The starting design was an 80-residue helical minibinder that lay against its target, a type 1 glutamine amidotransferase domain-containing protein, mainly along its second helix.

Target sequence: MSKGNVLVVGSNATRIEIQGGGTGPTGQYLNETVVPAMALVAAGYEIVLATPDGTKPHIDPVSDAAQHFDGDEAAHKRGRAFFDDHRAMNDIRTLRSVIEDGIDGYAGVFVPGGQAPAVDLMQDADLGEILRRFHARRKPTAFLCHGPIASLAALPHAKEYRAALIAGDVSEASELARGWQYAGYKMTVFSASEEKPIEEQVLHGKLYFNMPDALRMAGGDVTTNPVDFSPHVIEDRELITGQNPRSDHPLAAKLVEALNRVTVSA

Starting sequence: SNLERARMLLEDAEKLIKEIEKGDDPPNTLWAKGYILRNMIHKIEDKVERIDDPDLAGKAADVLKRLRKVEKRLNEIRRQ

Co-folded model of the target and the binder:
Amino acid sequence: MSKGNVLVVGSNATRIEIQGGGTGPTGQYLNETVVPAMALVAAGYEIVLATPDGTKPHIDPVSDAAQHFDGDEAAHKRGRAFFDDHRAMNDIRTLRSVIEDGIDGYAGVFVPGGQAPAVDLMQDADLGEILRRFHARRKPTAFLCHGPIASLAALPHAKEYRAALIAGDVSEASELARGWQYAGYKMTVFSASEEKPIEEQVLHGKLYFNMPDALRMAGGDVTTNPVDFSPHVIEDRELITGQNPRSDHPLAAKLVEALNRVTVSA
Amino acid sequence: SNLERARMLLEDAEKLIKEIEKGDDPPNTLWAKGYILRNMIHKIEDKVERIDDPDLAGKAADVLKRLRKVEKRLNEIRRQ
């Protein structure tokens, strides 16, 4: 008997804005999607994958490698097979349809990382509504790597906030950042120092905003591990955040534990 | 040009291979270099069949083989 459904929210973005008016390639990370999803399934939960447009997330090719599975090639192959073949990864819903069905049937929500959430999810009005409903019910809510940036969708004016950050209008961004439901929560996110090698050697350009600063402006109590790419997970109330790709397993464990505490299933 | 970008990518890849092979990197630095190495493999794989210069195509194949060997070694280390 299933312990319940867990909503997994993916991005449809494949490119991210870089300073100077261009874009670079992006996507979601394979390990950050499948490691927590497989842990949830192993714990007896069912997965429902939703995206803004109902199509499958683009996997960032950098993440499709054994490195992101602790060098374990078999684990990488199993993760790839889960993403390619598991029914939940191929029966994808729109975020809008989740709202239309109502969120009472979901025990929790999880957003995997990669830079892509900073493009569409951060400003998605449907995700904002979903997160507000989850928060109102104190349901476990987890974000990994860049994924915590998607929590800004719950701002009253998320789209305008993102635009103000890109414009460099600090005064307008500060005003638009007010009223966030996670203001005062302890959290983590992919750090500026972790972002730097990606900016330099993958994107060949700087992002318009870093993830910690965007969350801090909205009132997030953001801390990051000063040792780059070390596992780091923070749980505060219903909110669970993991800093980087190497935080996948400990974030998944925390999410399973939180879900088990609140589910009433047999 | 496309050829010039390919030559620069191959030069950067050879430099990264030499840095990793020195064996001096702390674990977290080595993890980050593995990330960059995977990106280089991806980029070179995308370009290999489109290189019109036979000497450069041969060099690209050799560099790609070396990058894959280094990646395999890094994964062995990570499993420890």
């Amino acid at each position: 008997m299933s312990k319940g459904n867990v909503l997994v929210v993916g991005s449809n973005a494949t490119r991210i804005e870089i300073q100077g008016g261009g874009t670079g390639p992006t996507g979601q990370y394979l390990n950050e999607t499948v490691v927590p999803a497989m842990a949830l399934v192993a714990a007896g939960y069912e997965i429902v994958l939703a995206t803004p447009d109902g199509t499958k997330p683009h996997i960032d090719p950098v993440s499709d490698a054994a490195q992101h599975f602790d060098g374990d090639e078999a684990a990488h192959k199993r993760g790839r097979a889960f993403f390619d073949d598991h029914r939940a990864m191929n029966d994808i819903r729109t975020l809008r349809s989740v709202i239309e069905d109502g969120i009472d049937g979901y025990a929790g929500v999880f957003v995997p990382g990669g830079q892509a959430p900073a493009v569409d999810l951060m400003q998605d009005a449907d995700l904002g509504e979903i997160l507000r409903r989850f928060h109102a019910r104190r349901k476990p809510t987890a974000f990994l790597c860049h994924g915590p940036i998607a929590s800004l969708a719950a701002l009253p004016h998320a789209k305008e906030y993102r635009a103000a950050l890109i414009a460099g209008d600090v005064s307008e961004a500060s005003e638009l950042a007010r009223g966030w439901q996670y203001a005062g929560y302890k959290m983590t996110v992919f750090s500026a120092s972790e972002e730097k090698p990606i900016e330099e050697q993958v994107l060949h350009g700087k992002l318009y905003f870093n993830m910690p600063d965007a969350l801090r402006m909205a009132g997030g109590d953001v801390t990051t591990n000063p040792v780059d790419f070390s596992p780091h997970v923070i749980e505060d109330r219903e909110l669970i955040t993991g800093q980087n790709p190497r935080s996948d397993h400990p974030l998944a464990a925390k999410l399973v534990e939180a879900l088990n505490r609140v589910t009433v299933s047999a | 040009s496309n050829l010039e970008r390919a030559r620069m990518l191959l030069e950067d890849a050879e430099k990264l291979i030499k840095e990793i092979e020195k064996g001096d990197d702390p674990p977290n630095t080595l993890w980050a270099k593995g990330y960059i190495l995977r990106n280089m493999i991806h980029k070179i794989e995308d370009k290999v069949e489109r290189i019109d210069d036979p000497d450069l195509a041969g060099k690209a194949a050799d560099v790609l083989k070396r990058l894959r060997k280094v990646e395999k070694r890094l994964n062995e280390i990570r499993r420890q």

Nothing was measured at the bench: the structures and all changes in binding were computed.

At the centre, binder Trp31 rested against target Gln67, His68, Phe229, Pro245 and Arg246, while binder Tyr35 hydrogen-bonded to target Tyr29. The end of the third helix covered target Gln67 and Gly71. Each binder mutant was made from the incumbent, the best design at that point.

## Mutant 1: position 78

The binder bearing arginine 78 to phenylalanine was predicted to engage the target more tightly than the start, and became the incumbent. On the third helix, the arginine had touched target Gln67 and Gly71; the ring kept only Gln67. A hydrophobic group may have covered that glutamine better than a flexible, charged one.

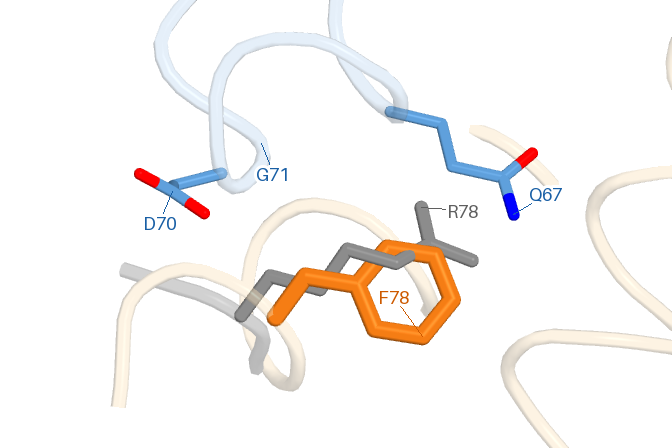
Arginine 78 to phenylalanine, with the old side chain gray, the new one orange, and target Gln67, Asp70 and Gly71 blue. The close-ups each come from a single predicted structure, whose polar contacts are dashed; the text follows the consensus of the predictions, so the two can differ.

## Mutant 2: position 38

Judged against the incumbent, arginine 38 to methionine diminished predicted binding. This second-helix residue kept target Ala65 but let go of Val62, and binder Tyr35 lost target Val202. A new hydrogen bond from binder His42 to the backbone of target Pro61 apparently did not repay the lost packing.

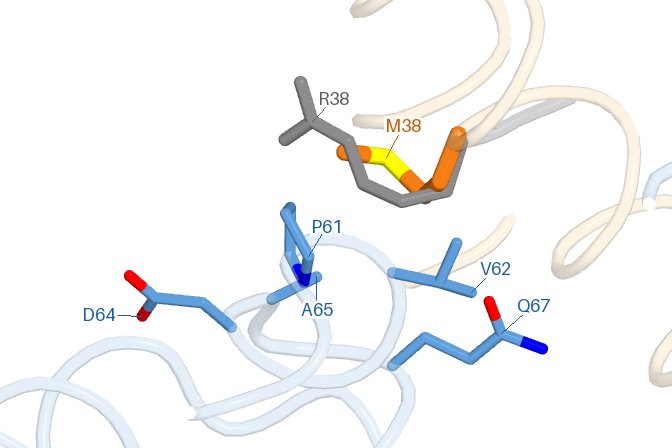
Arginine 38 to methionine, beside target Pro61, Val62 and Ala65.

## Mutant 3: positions 34 and 75

Swapped in together, glycine 34 to threonine and asparagine 75 to aspartate severely impaired modelled binding. Binder Gly34 had grazed target Gln67, whose backbone hydrogen-bonded to binder Asn75. The mutant could not be placed reliably, so crowding by threonine and an unwelcome charge both remained possible.

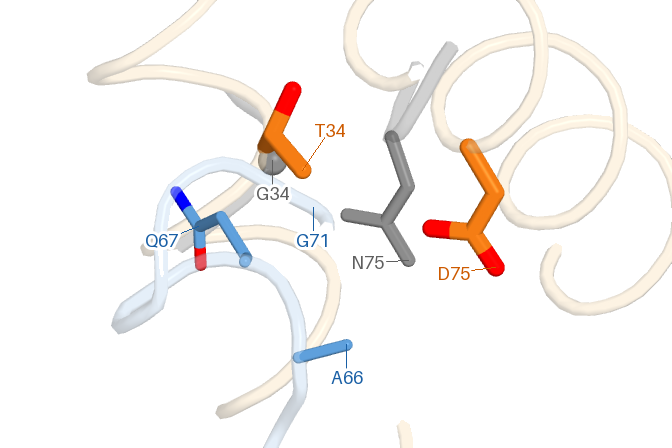
Glycine 34 to threonine and asparagine 75 to aspartate, with target Ala66, Gln67 and Gly71.

## Mutant 4: position 36

Relative to the incumbent, isoleucine 36 to methionine was expected to bind worse. Either side chain met target Gln201, but farther along the second helix, binder Asn28 lost its hydrogen bonds to target Asp228, Ser230 and Arg246. The longer, unbranched chain may have shifted the helix.

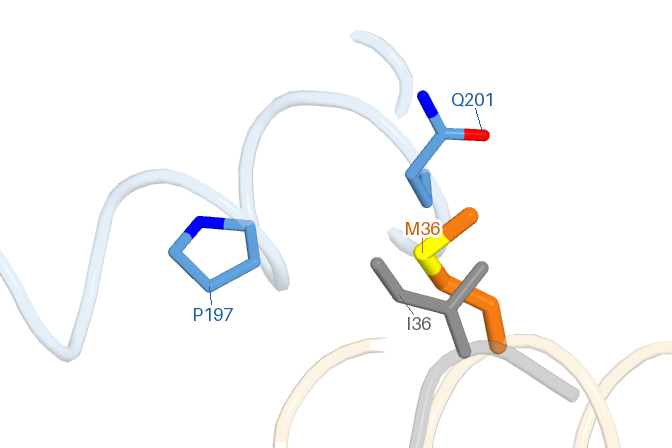
Isoleucine 36 to methionine, near target Pro197 and Gln201.

## Mutant 5: position 78

With phenylalanine 78 to isoleucine in place, the binder was predicted to hold the target much as before, and phenylalanine stayed. Isoleucine kept target Gln67 and added Asp70, although backbone hydrogen bonds to both were lost elsewhere. Hydrophobic bulk seemed sufficient here, aromatic or not.

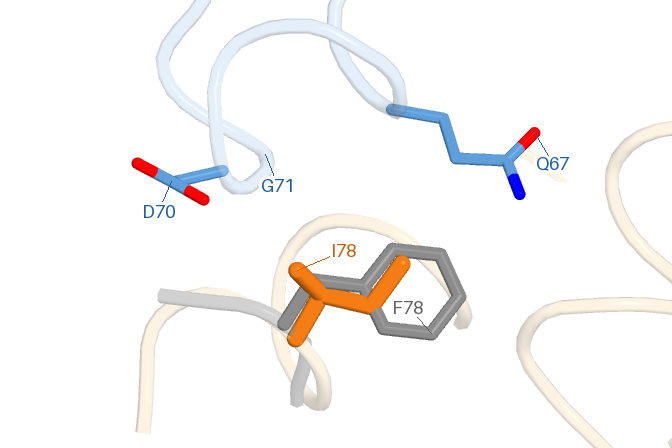
Phenylalanine 78 to isoleucine, with target Gln67, Asp70 and Gly71.

## Mutant 6: position 75

The asparagine 75 to aspartate mutant showed poorer computed binding. Aspartate preserved the hydrogen bond to target Gln67 and the contact with Gly71 but lost Ala66, and binder Asn28 no longer bonded to target Arg246. The setback was milder than in mutant 3, suggesting that the threonine had contributed there.

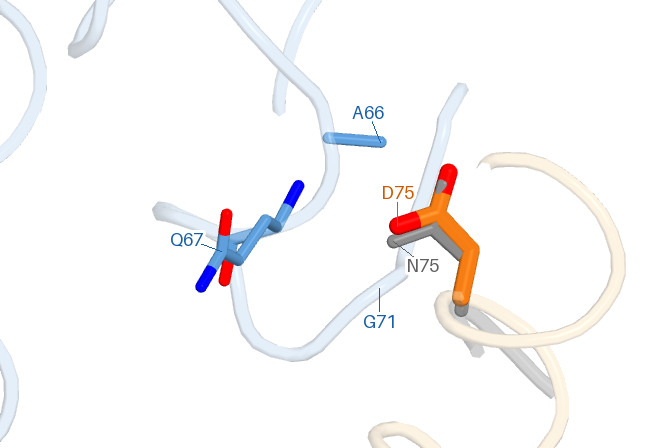
Asparagine 75 to aspartate, beside target Ala66, Gln67 and Gly71.

## Mutant 7: position 39

The binder carrying asparagine 39 to glutamate was modelled as engaging less tightly than the incumbent. Midway along the second helix, asparagine had touched target Val62 and Val202 and hydrogen-bonded to the backbone of Gln201. Glutamate added target Ile198 but gave up that bond, and its charge probably sat poorly among such nonpolar neighbours.

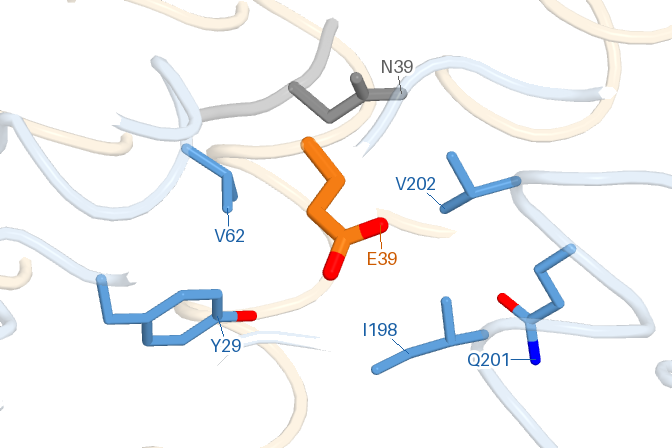
Asparagine 39 to glutamate, among target Val62, Ile198, Gln201 and Val202.

## Mutant 8: position 42

Set against the incumbent, histidine 42 to valine conferred improved predicted binding, and was carried forward with Phe78. Histidine had reached only target Pro61, whereas valine also met Val62, plausibly a better match for this small hydrophobic patch. Binder Met8 gained target His204, and binder Tyr35 traded target Val62 for Phe190 and Phe229, so the benefit may have been partly indirect.

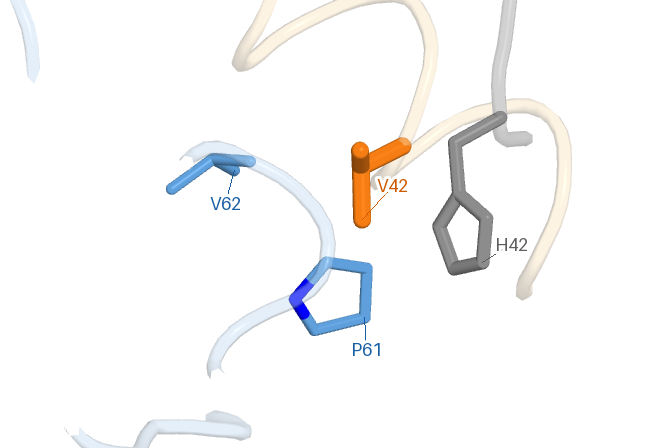
Histidine 42 to valine, with target Pro61 and Val62.

## Mutant 9: position 75

Introduced into this new incumbent, asparagine 75 to aspartate left computed binding about the same and was not kept. This time aspartate retained target Ala66 along with Gly71 and the Gln67 backbone bond. Its cost seemed to depend on how the rest of the binder sat.

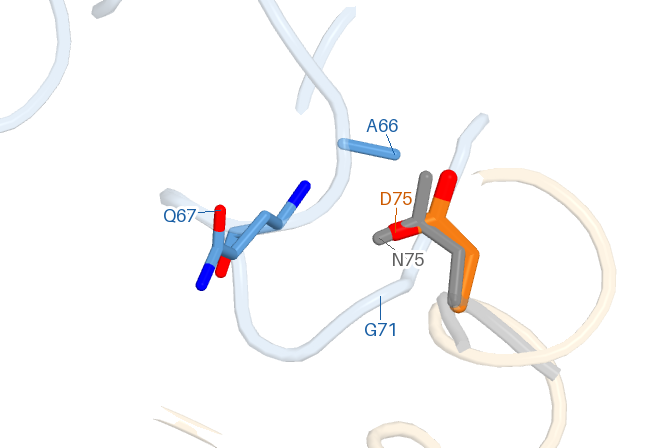
Asparagine 75 to aspartate, near target Ala66, Gln67 and Gly71.

## Mutant 10: positions 5 and 38

Compared with the incumbent, arginine 5 to glutamine plus arginine 38 to proline was expected to bind far worse. On the first helix, position 5 lost its glancing contact with target Leu203 and His204. Binder Arg38 had by now been hydrogen-bonding to the backbone of target Pro61 and Val62; proline touched only Ala65. Proline within a helix was the likelier culprit, though neither mutation was tested alone.

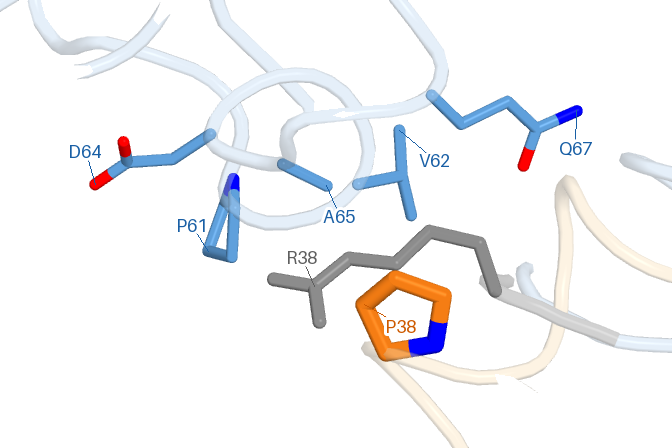
Arginine 38 to proline, beside target Pro61, Val62 and Ala65.

## Mutant 11: position 38

Once arginine 38 to methionine was installed, the binder was predicted to bind about as before, so arginine remained. Methionine forfeited the backbone hydrogen bonds but, unlike in mutant 2, held both target Val62 and Ala65. Covering Val62 may therefore have mattered more than those bonds.

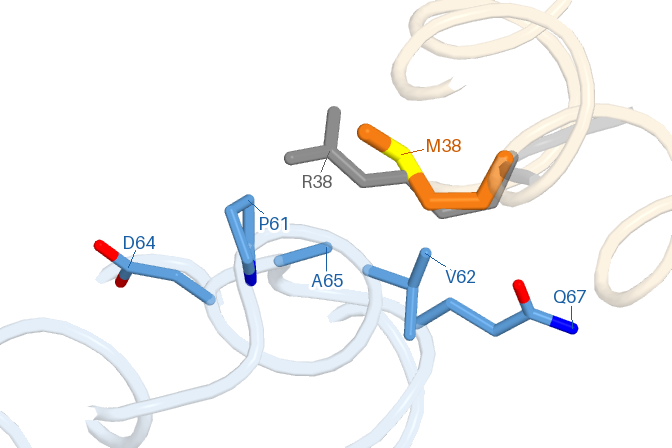
Arginine 38 to methionine, with target Pro61, Val62 and Ala65.

## Mutant 12: position 42

The valine 42 to phenylalanine mutant showed much poorer modelled binding. Like histidine, the ring touched target Pro61 without Val62. Binder Met8 also lost target His204, and binder Tyr35 lost target Phe190, as though the ring were too bulky to let the binder settle.

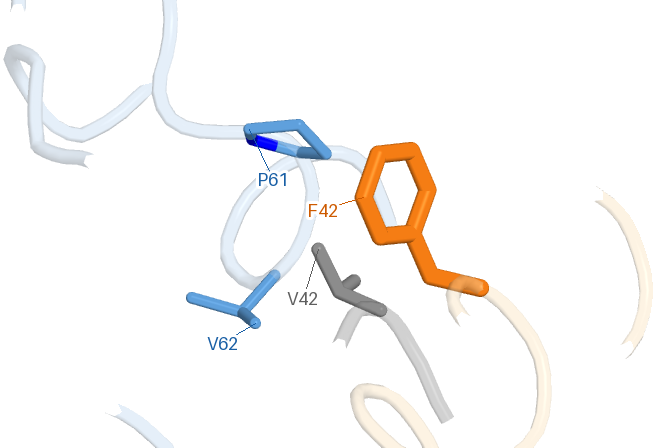
Valine 42 to phenylalanine, beside target Pro61 and Val62.

## Mutant 13: positions 35 and 71

The binder bearing tyrosine 35 to lysine and glutamate 71 to tyrosine was predicted to engage far less tightly, and had no dependable placement. Binder Tyr35 had nestled among target Tyr29, His68, Phe190, Ile198 and Phe229, while binder Glu71, on the third helix, merely brushed target Ala65. Putting a charge in that largely aromatic pocket probably did more harm, but the pairing left this unproven.

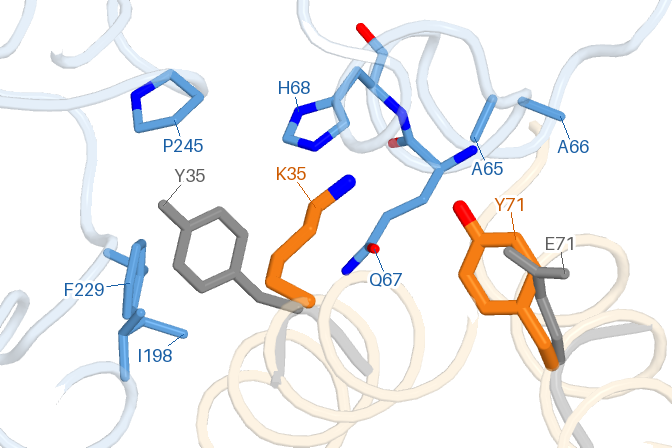
Tyrosine 35 to lysine and glutamate 71 to tyrosine, laid onto the earlier pose, with target Ala65, His68, Ile198 and Phe229.

## Mutant 14: position 5

Judged against the incumbent, arginine 5 to lysine weakened computed binding. Arginine had only skimmed target Leu203 and His204, and lysine made no lasting contact, a difference that explained little by itself. Binder Met8 lost target His204 and binder Tyr35 lost target Phe190 and Phe229, hinting at a wider shift.

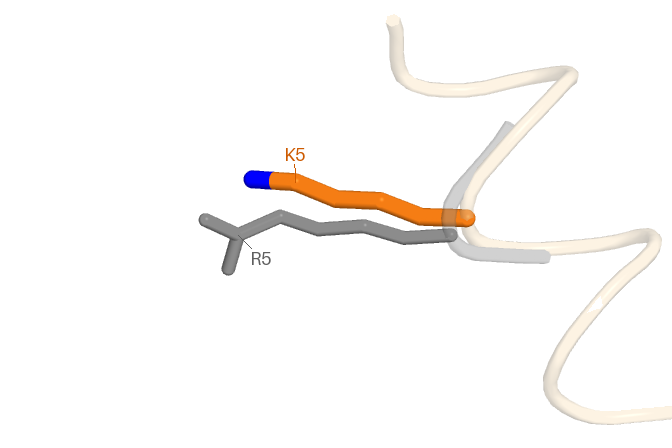
Arginine 5 to lysine, with the old binder laid onto the new pose and no target residue near enough to draw.

## Mutant 15: positions 8 and 34

Swapped into the incumbent, methionine 8 to lysine and glycine 34 to arginine greatly impaired predicted binding, leaving no trustworthy pose. Binder Met8 had leaned on target His204, and binder Gly34 had lain just within reach of target Gln67. Both mutants that enlarged Gly34 fared badly, suggesting little room there, although each carried another mutation.

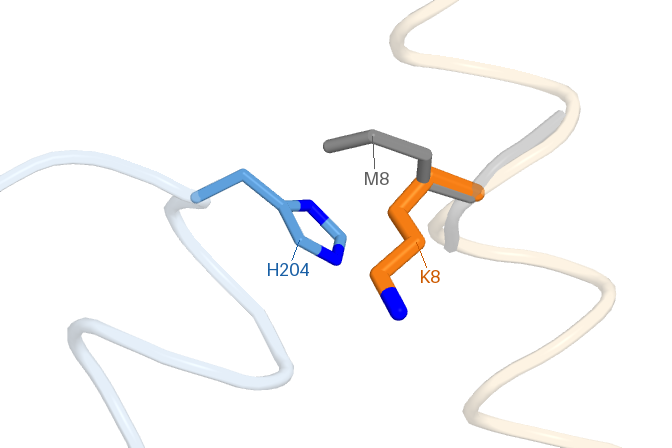
Methionine 8 to lysine, laid onto the earlier pose, with target His204.

## Mutant 16: positions 32 and 47

Relative to the incumbent, alanine 32 to glycine with lysine 47 to tyrosine was expected to bind better, and both second-helix mutations were kept. Glycine only brushed target Phe229, where alanine had rested, and tyrosine just reached target Leu203, where lysine had made no stable contact. Binder Arg5 and Leu9 gained target His204 and Val202 respectively, perhaps through a small reseating that could not be assigned to either mutation.

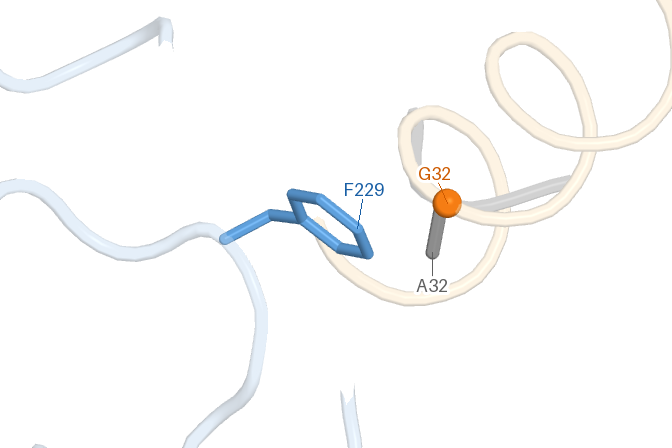
Alanine 32 to glycine, beside target Phe229.

## The resulting design

Mutant 16 was the best overall, predicted to bind far better than the start through a confidently modelled interface. It carried Gly32, Val42, Tyr47 and Phe78.

Final sequence: SNLERARMLLEDAEKLIKEIEKGDDPPNTLWGKGYILRNMIVKIEDYVERIDDPDLAGKAADVLKRLRKVEKRLNEIFRQ

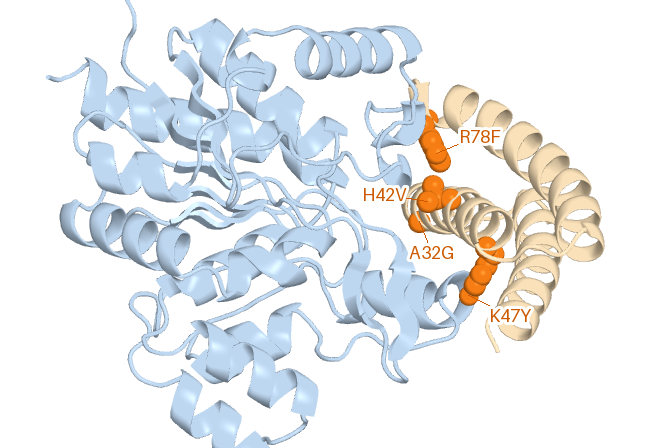
The whole final complex, with the target pale blue, the binder pale orange and side chains that differ from the start as orange spheres.

The predictions favored a binder anchored by aromatic Trp31 and Tyr35, the latter hydrogen-bonded to target Tyr29. Around target Pro61 and Val62, they preferred a compact hydrophobic residue at binder position 42, neutral asparagine at 39 and a long side chain at 38 that kept Val62 covered. Over target Gln67, phenylalanine or isoleucine served at binder position 78, and asparagine was the safer choice at 75. Binder Ile36 and Arg5 outranked close substitutes, and Gly32 and Tyr47 were supported only as a pair.

They argued against a ring at binder position 42 or glutamate at 39 and, less certainly because the evidence came from double mutants, against proline at 38, lysine at 35 or a larger residue at 34.